# Minibinder mutants against a NERD domain-containing protein

The target was a NERD domain-containing protein from a Flavobacteriales bacterium.

Target sequence: MLTAPDIAWHMRLFAQHLGHQWITPNVAYYAWESDLLTVTREGFVCEVEIKVSRNDLRNDLLKPKHSQGMLLNGAFQEKPEGVRPTSSEARELDRHARGEVTCRRPNYFCFAMPCDVYRKPQPMPLPPYAGVYTVDDEGRVFEEKRPIQLHGARITTDDLLDLARRIHHRYWNELRRNGRG

Starting binder sequence: SSEEDLEDLDKLAKLHIKALKKIREDGIPDDEIARNAEMLMDHLEAFAGNDVGLLKALLEVLENSGYPKESKAGKVIQRSIKRVKQRIKENS

A model of the two together, with the target as the first chain:
């Protein structure tokens, strides 16, 4: 049975094979965490969210990112009184405070899941923009549904620098956890 | 329809309508809002499927949306209302 780490590994290899760059697992680059983030050679950002069951996928569909993040152009501004933002939310609030009207969002969003999670007689009620990758027990990746491009803006140098800073912090946290490098 | 599904659909539909109103308030062009509305309505209709209870819950939220009906995005919502009503009739 494929686990989430198994799917993440195969999706990383798949992205490398396609020539994607800046392949980053478990990154809080947007106002939410992404399981995998990649950048195409053309500068388009792909987010991949890994699901291992239909229940897990169903719970994901209720997340605000699938309306407020992916479609609202950064209308992610409303916080309950007294609730502290996550570090990702704080960065997006800072961008907004500098006069930027929209939050960042990927150019493409896809789910990745085991073949047997997707390939069932009952349809998956997925967001229409979402692509679907499946992974079999041999690690082969299939594109079941092509994502709709959410927007055409290529990643900027400033955005890449921001991503690089997040990767840099992850690297230092790994060195600290392992007693240094 | 389960009670959990009804709650989830109600929450999701209200979230989508609130989202559409917000981007209108932020000055996003009506054409762009309409394209987003199409995707959000398709998502809600897929969630409801052919379950009459879910379809009725969805209809309630859409009919009470308050989104300007004469706008392109409002017309998308009205077309979704028509589809939901027809699907309720077909499955009742």
């Amino acid at each position: 049975m494929l686990t989430a780490p198994d799917i993440a590994w195969h999706m990383r290899l798949f992205a490398q094979h396609l020539g994607h760059q800046w392949i980053t697992p478990n990154v809080a680059y947007y106002a939410w965490e992404s399981d995998l983030l990649t950048v195409t050679r053309e500068g388009f950002v792909c987010e991949v969210e890994i699901k291992v069951s239909r229940n897990d996928l169903r719970n994901d569909l209720l997340k605000p990112k699938h309306s407020q993040g992916m479609l609202l152009n950064g209308a992610f501004q409303e916080k309950p009184e007294g609730v502290r933002p996550t570090s990702s939310e704080a960065r997006e609030l800072d961008r907004h405070a500098r006069g930027e009207v929209t939050c960042r969002r990927p150019n493409y969003f896809c789910f990745a899941m085991p073949c047997d999670v997707y390939r069932k007689p009952q349809p998956m009620p997925l967001p229409p923009y979402a692509g679907v990758y499946t992974v079999d027990d041999e690690g082969r990746v299939f594109e079941e549904k092509r994502p709709i491009q959410l927007h055409g803006a290529r990643i900027t140098t400033d955005d890449l620098l921001d991503l690089a800073r997040r990767i840099h912090h992850r690297y230092w946290n790994e060195l600290r956890r392992n007693g240094r490098g | 329809s389960s009670e959990e599904d009804l709650e989830d659909l109600d929450k999701l539909a209200k979230l989508h309508i609130k989202a559409l109103k917000k981007i209108r308030e932020d000055g996003i062009p009506d054409d762009e809002i309409a394209r987003n509305a199409e995707m959000l309505m398709d998502h809600l209709e897929a969630f409801a499927g052919n379950d009459v209870g879910l379809l009725k819950a969805l209809l309630e939220v859409l009919e009470n949306s308050g989104y300007p009906k004469e706008s392109k995005a409002g017309k998308v919502i009205q077309r979704s209302i028509k589809r939901v009503k027809q699907r309720i009739k077909e499955n009742s």

Every structure and binding outcome here was predicted from computer models of the two proteins together, not measured.

## L15S+M39Y

The first mutant changed binder L15, in helix 1, to serine and M39, in helix 2, to tyrosine. Neither old residue had assignable contacts, because the starting binder could not be placed reliably on the target.

Computed binding went down. The mutant's placement was also uncertain, leaving no structural explanation, and the starting design remained the parent sequence.

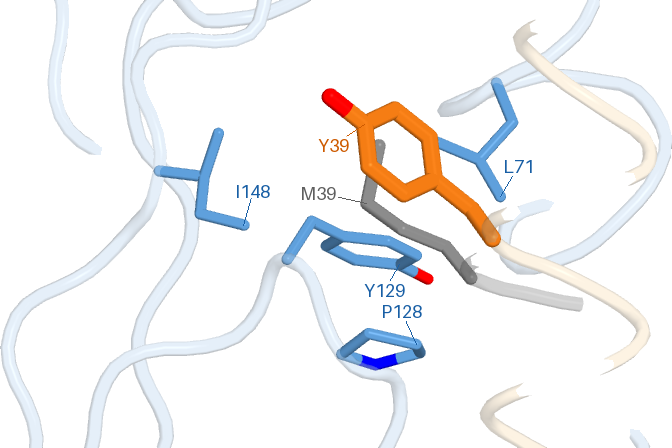
M39Y, with the old side chain in gray, the new one in orange, and target L71, P128, Y129 and I148 in blue. Only one of the repeated predictions is pictured each time, with dashes for its possible hydrogen bonds; only those that persist from model to model count as bonds in the text.

## L12A+I28M

Next, binder L12 in helix 1 was trimmed to alanine, and loop residue I28 became methionine. Their original contacts were likewise unknown.

This mutant was predicted to bind worse and was dropped. It too lacked a dependable binding position, so contacts could not account for the decline.

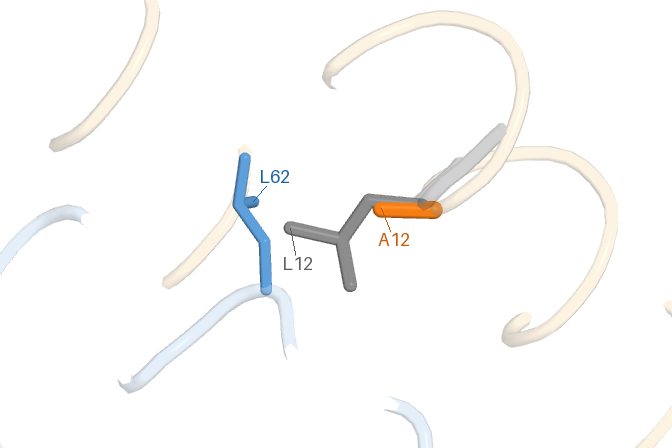
L12A near target L62, with the old binder superimposed on the new pose.

## L15M+N36V

Binder L15 became methionine, while the polar N36 in helix 2 became valine, again with no known contacts beforehand.

Predicted affinity rose sharply, and the binder took up a well-defined position. M15 lay against target L62 and K63, and V36 against target L71 and L72. A flexible methionine and a nonpolar valine plausibly suited these leucine-rich surfaces, though their contributions could not be separated. Both changes entered the parent sequence.

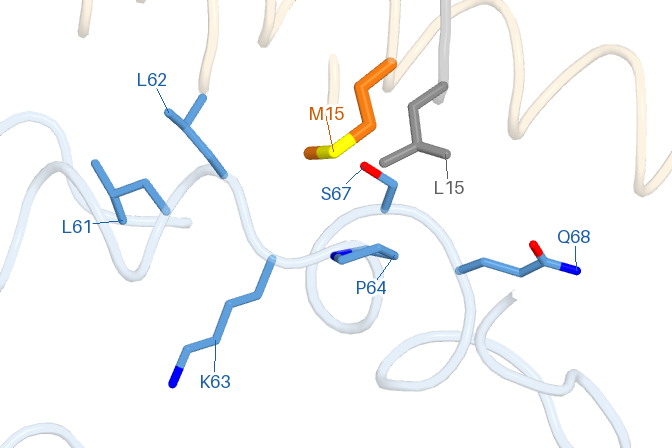
L15M beside target L61, L62, K63, P64, S67 and Q68.

## M15Y+M39Y

Two binder methionines became tyrosines. M15 had touched target L62 and K63, while M39 had rested on target L71, P128 and Y129.

The pair was predicted to be very damaging and was discarded. Y15 met target P64 and S67 instead of the old partners, Y39 kept the same neighbors, and binder A19 reached target Q68. The rigid ring at position 15 may have fitted poorly beside target L62, but either tyrosine could have been responsible.

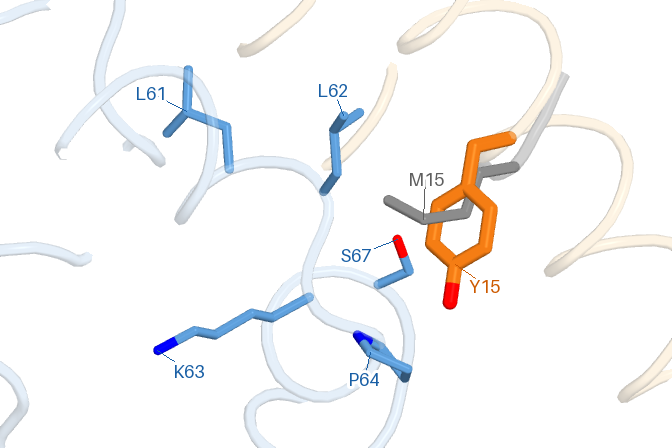
M15Y alongside target L61, L62, K63, P64 and S67.

## H43F+S71T

Binder H43 in helix 2 became phenylalanine, and binder S71, a loop residue with no stable target contact, became threonine. The histidine had hydrogen-bonded to the backbone of target P125 and leaned on L126, P127 and P128.

Predicted affinity fell, so the parent sequence stayed. F43 touched target L61 and P125 through P127 but could not form the hydrogen bond. Another, from binder H16 to target S67, also disappeared, while T71 found no lasting partner. The missing bonds seemed the likeliest cause.

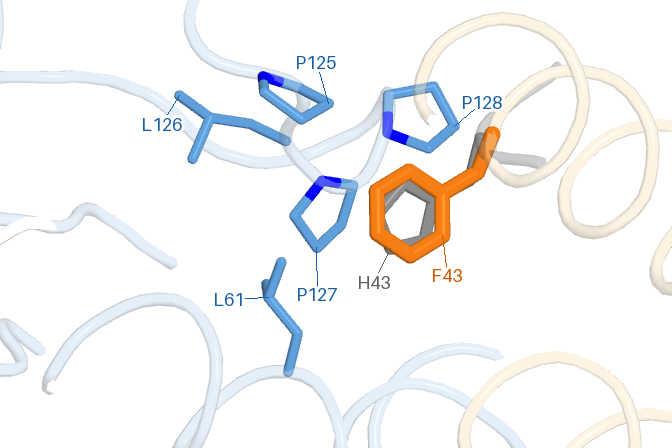
H43F from the double mutant, with target L61 and P125 through P128.

## H43F

This mutant made the phenylalanine change alone, replacing the binder histidine that bonded to the backbone of target P125.

It was also predicted to bind worse and was not kept, showing that the decline did not require S71T. F43 contacted target L61 and P125 through P128, yet the same hydrogen bonds were lost. The site apparently preferred a ring that could both cover the prolines and satisfy a polar backbone group.

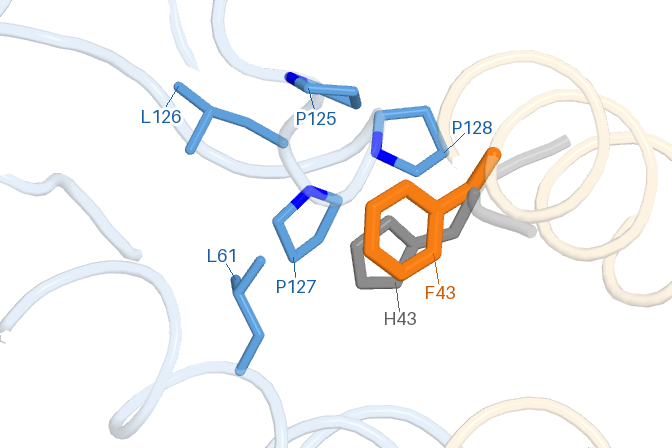
H43F alone, with target L61 and P125 through P128.

## D8F

Phenylalanine replaced binder D8, a helix 1 aspartate that had only grazed target R58 and L62.

Computed binding went up by a wide margin. F8 nestled against target R58, L61 and L62. Elsewhere, binder A19 gained contact with target Q68, and binder H43 and A46 settled against target P125. An aromatic ring can cover leucines and lie along an arginine side chain, so it probably filled a patch that the short, charged aspartate had left open. D8F was carried forward.

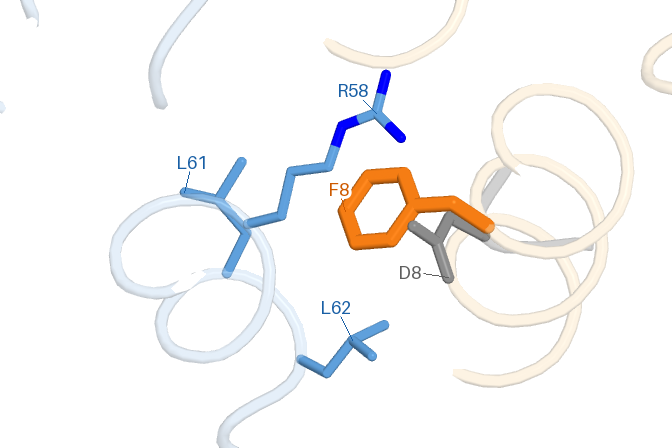
D8F next to target R58, L61 and L62.

## F8Y+F47L

Binder F8, seated on target R58, L61 and L62, became tyrosine. F47 in helix 2, which had brushed target R58, M124 and P125, became leucine.

The changes were predicted to be tolerated, with no clear gain, and the parent sequence stood. Y8 stayed on target R58 and L62 and hydrogen-bonded to the R58 backbone, while L47 met target P125. Binder positions 8 and 43 both lost contact with target L61, which may have offset the new bond.

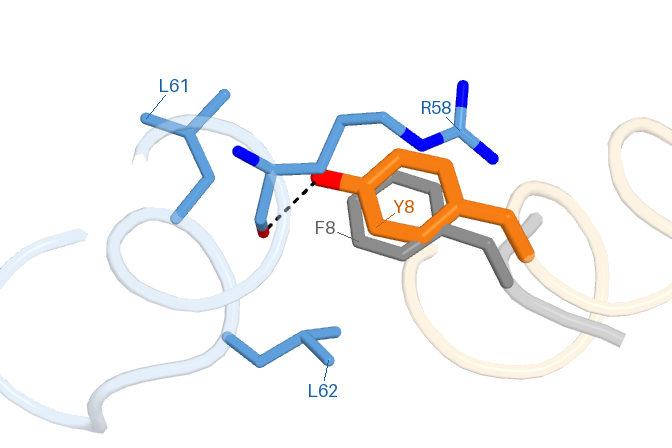
F8Y among target R58, L61 and L62.

## A19I

Binder A19, a helix 1 residue lying against target S67 and Q68, became isoleucine.

Predicted affinity fell steeply, and alanine was retained. I19 had the same partners, and binder E32 reached target L72. However, binder H16 lost its hydrogen bond to target S67, and binder H43 lost touch with target L61. The branched side chain probably needed more room than this spot offered, disturbing contacts on both helices.

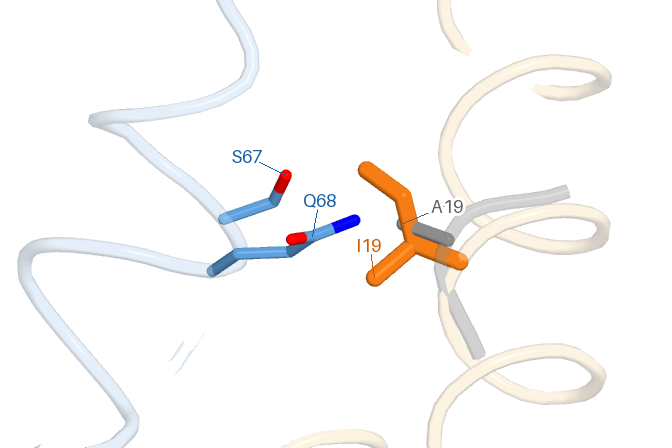
A19I facing target S67 and Q68.

## D26R+F47L

Binder D26 in helix 1, which had no persistent target contact, became arginine. It was paired with leucine in place of F47, whose ring had skimmed target R58, M124 and P125.

The combination was predicted to be advantageous and became the parent sequence. R26 reached target L93, and L47 sat against target P125. Binder F8 added a contact with target M124, and binder K18 formed a salt bridge with target E78. Arginine's longer reach and leucine's fit may both have helped, but neither change was tested alone.

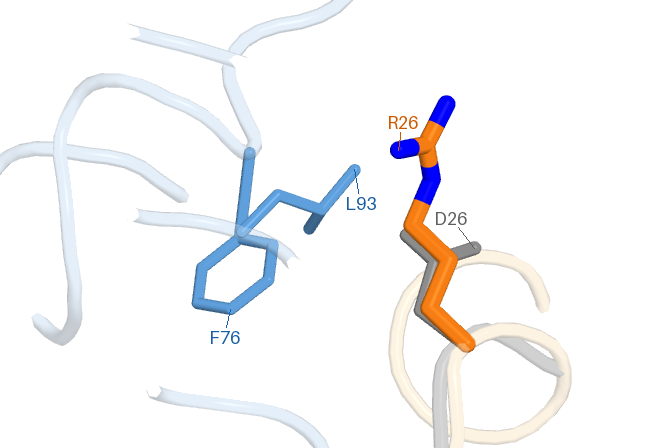
D26R near target F76 and L93, with the old binder superimposed on the new pose.

## E4D+K18R

Two changes in helix 1 altered side-chain length while preserving charge. Binder E4, salt-bridged to target R58, became aspartate, and K18, salt-bridged to target E78, became arginine.

Computed binding hardly moved, and neither was adopted. The shorter D4 lost its bridge and made only glancing contact with target R58, whereas R18 kept its bridge and also pressed against target E78. A small loss and a small gain may have canceled.

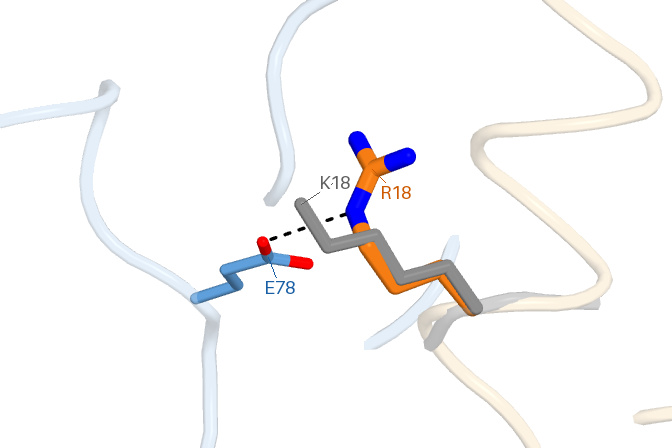
K18R opposite target E78.

## L12F

Binder L12, which rested on target L62 from helix 1, was enlarged to phenylalanine.

The mutant was predicted to bind far worse and was set aside. F12 touched both target L61 and L62, but binder F8 lost target M124 and binder H16 came away from target S67. The ring likely crowded a space that leucine already filled, gaining a contact at its neighbors' expense.

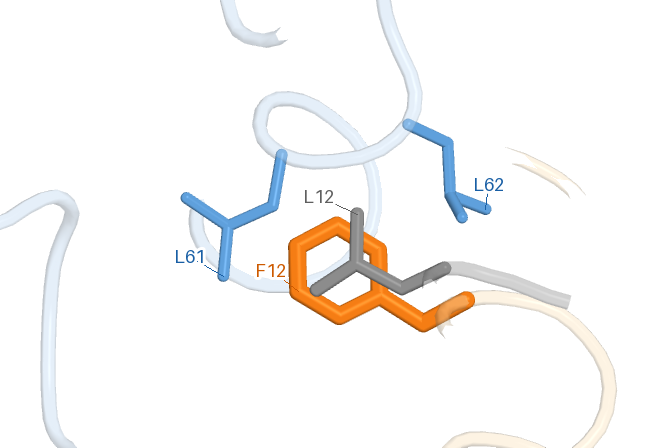
L12F beside target L61 and L62.

## M39V+L40G

Two adjacent residues in binder helix 2 were shortened. M39, then touching target Y129, became valine, and L40, lying on target S67 and L71, became glycine.

Predicted affinity was essentially unchanged, so the parent sequence was kept. V39 contacted target L71, P128 and Y129, while G40 had no stable partner. Binder L12 gained target L61, but binder F8 and H43 no longer nestled against target M124 and P125, respectively. The new contacts may have compensated, although they did not fully explain why losing a whole leucine side chain cost so little.

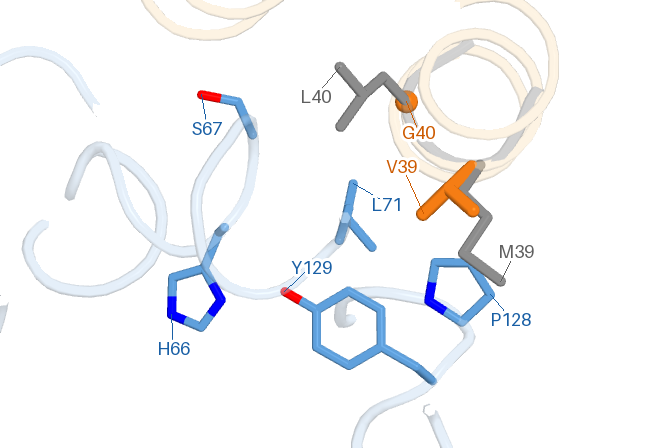
M39V+L40G with target H66, S67, L71, P128 and Y129.

## M15N+L47V

Binder M15, in contact with target L62, became asparagine, and L47, in contact with target P125, became valine.

This pair was predicted to be tolerated without improving on the parent sequence, and it was not carried forward. N15 hydrogen-bonded to the backbone of target L62, and V47 still met P125. Binder F8 slipped off target M124, and binder H43 and A46 lost their close fit against P125. The new polar bond may have stood in for methionine's nonpolar contact.

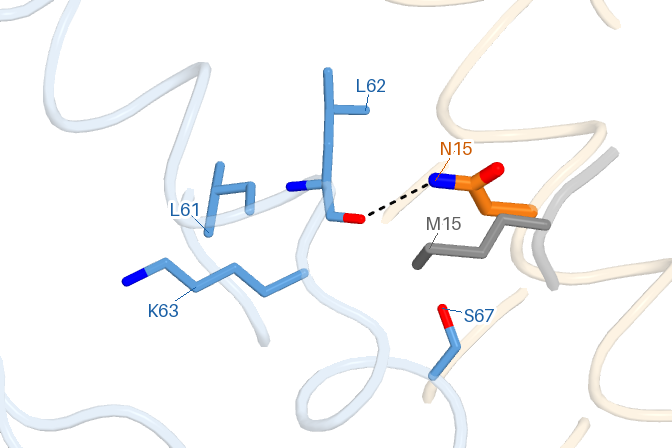
M15N near target L61, L62, K63 and S67.

## A19M+R35K

Methionine replaced binder A19, next to target S67 and Q68. Lysine replaced R35 in helix 2, which had lightly touched target L71 and L72.

Computed binding went down, and both changes were dropped. M19 kept alanine's partners, while K35 made no lasting contact. Binder F8 lost target M124, and the bridge from binder K18 to target E78 broke. Crowding at position 19 would agree with the A19I result, though R35K may have contributed.

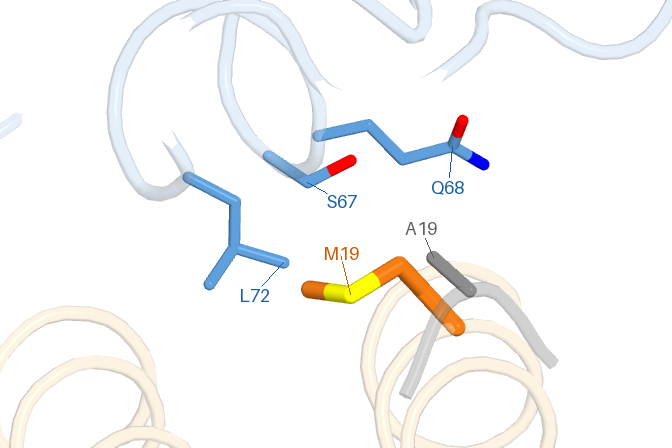
A19M with target S67, Q68 and L72.

## L47V

Binder L47, resting on target P125, was shortened to valine on its own.

Predicted affinity stayed about level, and leucine remained. V47 only just reached P125, while the snug contacts of binder F8 with target M124 and binder H43 with target P125 were lost. These particular contacts therefore seemed to contribute little.

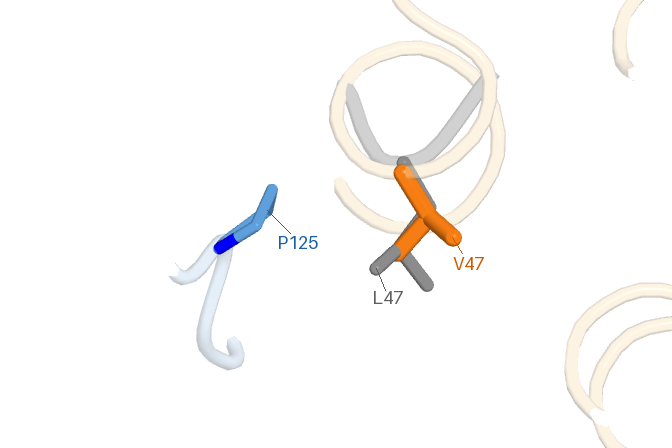
L47V beside target P125.

## The resulting design and the target's preferences

The best design carried D8F+L15M+D26R+N36V+F47L. It was predicted to bind far better than the start, with a confidently modeled interface.

Final binder sequence: SSEEDLEFLDKLAKMHIKALKKIRERGIPDDEIARVAEMLMDHLEALAGNDVGLLKALLEVLENSGYPKESKAGKVIQRSIKRVKQRIKENS

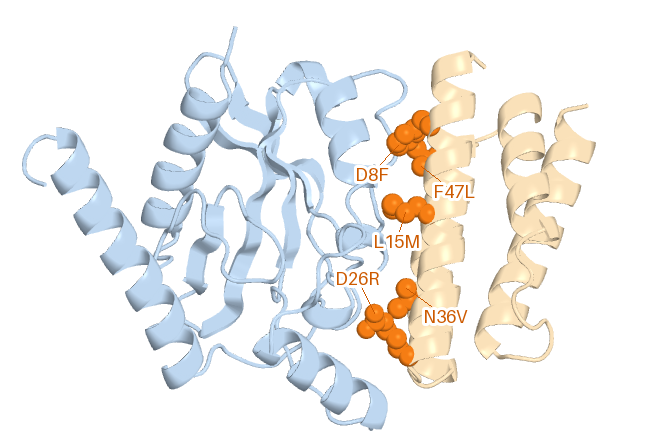
The whole final complex, with the target in pale blue, the binder in pale orange and side chains that differ from the start as orange spheres.

The predictions favored a binder that covered the target's leucines and prolines with two helices. On helix 1, the clearest gain came from an aromatic ring at position 8, against target R58, L61 and L62. Leucine suited position 12, on target L62, and a small alanine suited position 19, against target S67 and Q68. On helix 2, the models preferred histidine at position 43, where it lay along target P125 through P128 and bonded to the backbone.

Other preferences rested on paired changes: binder M15 and V36, by target L62, L71 and L72, and binder R26 and L47, by target L93 and P125. Complementary charges completed the modeled interface, with binder E4 and D5 bridging to target R58, and binder K18 and K22 to target E78. Binder positions 15, 39, 40 and 47 accepted smaller residues in the combinations tried.

The predictions argued against extra bulk at binder positions 12 and 19, tyrosines at 15 and 39 together, and a ring at 43 that could not hydrogen-bond. Larger nonpolar side chains appeared to help only where the target left room for them and no hydrogen bond was sacrificed.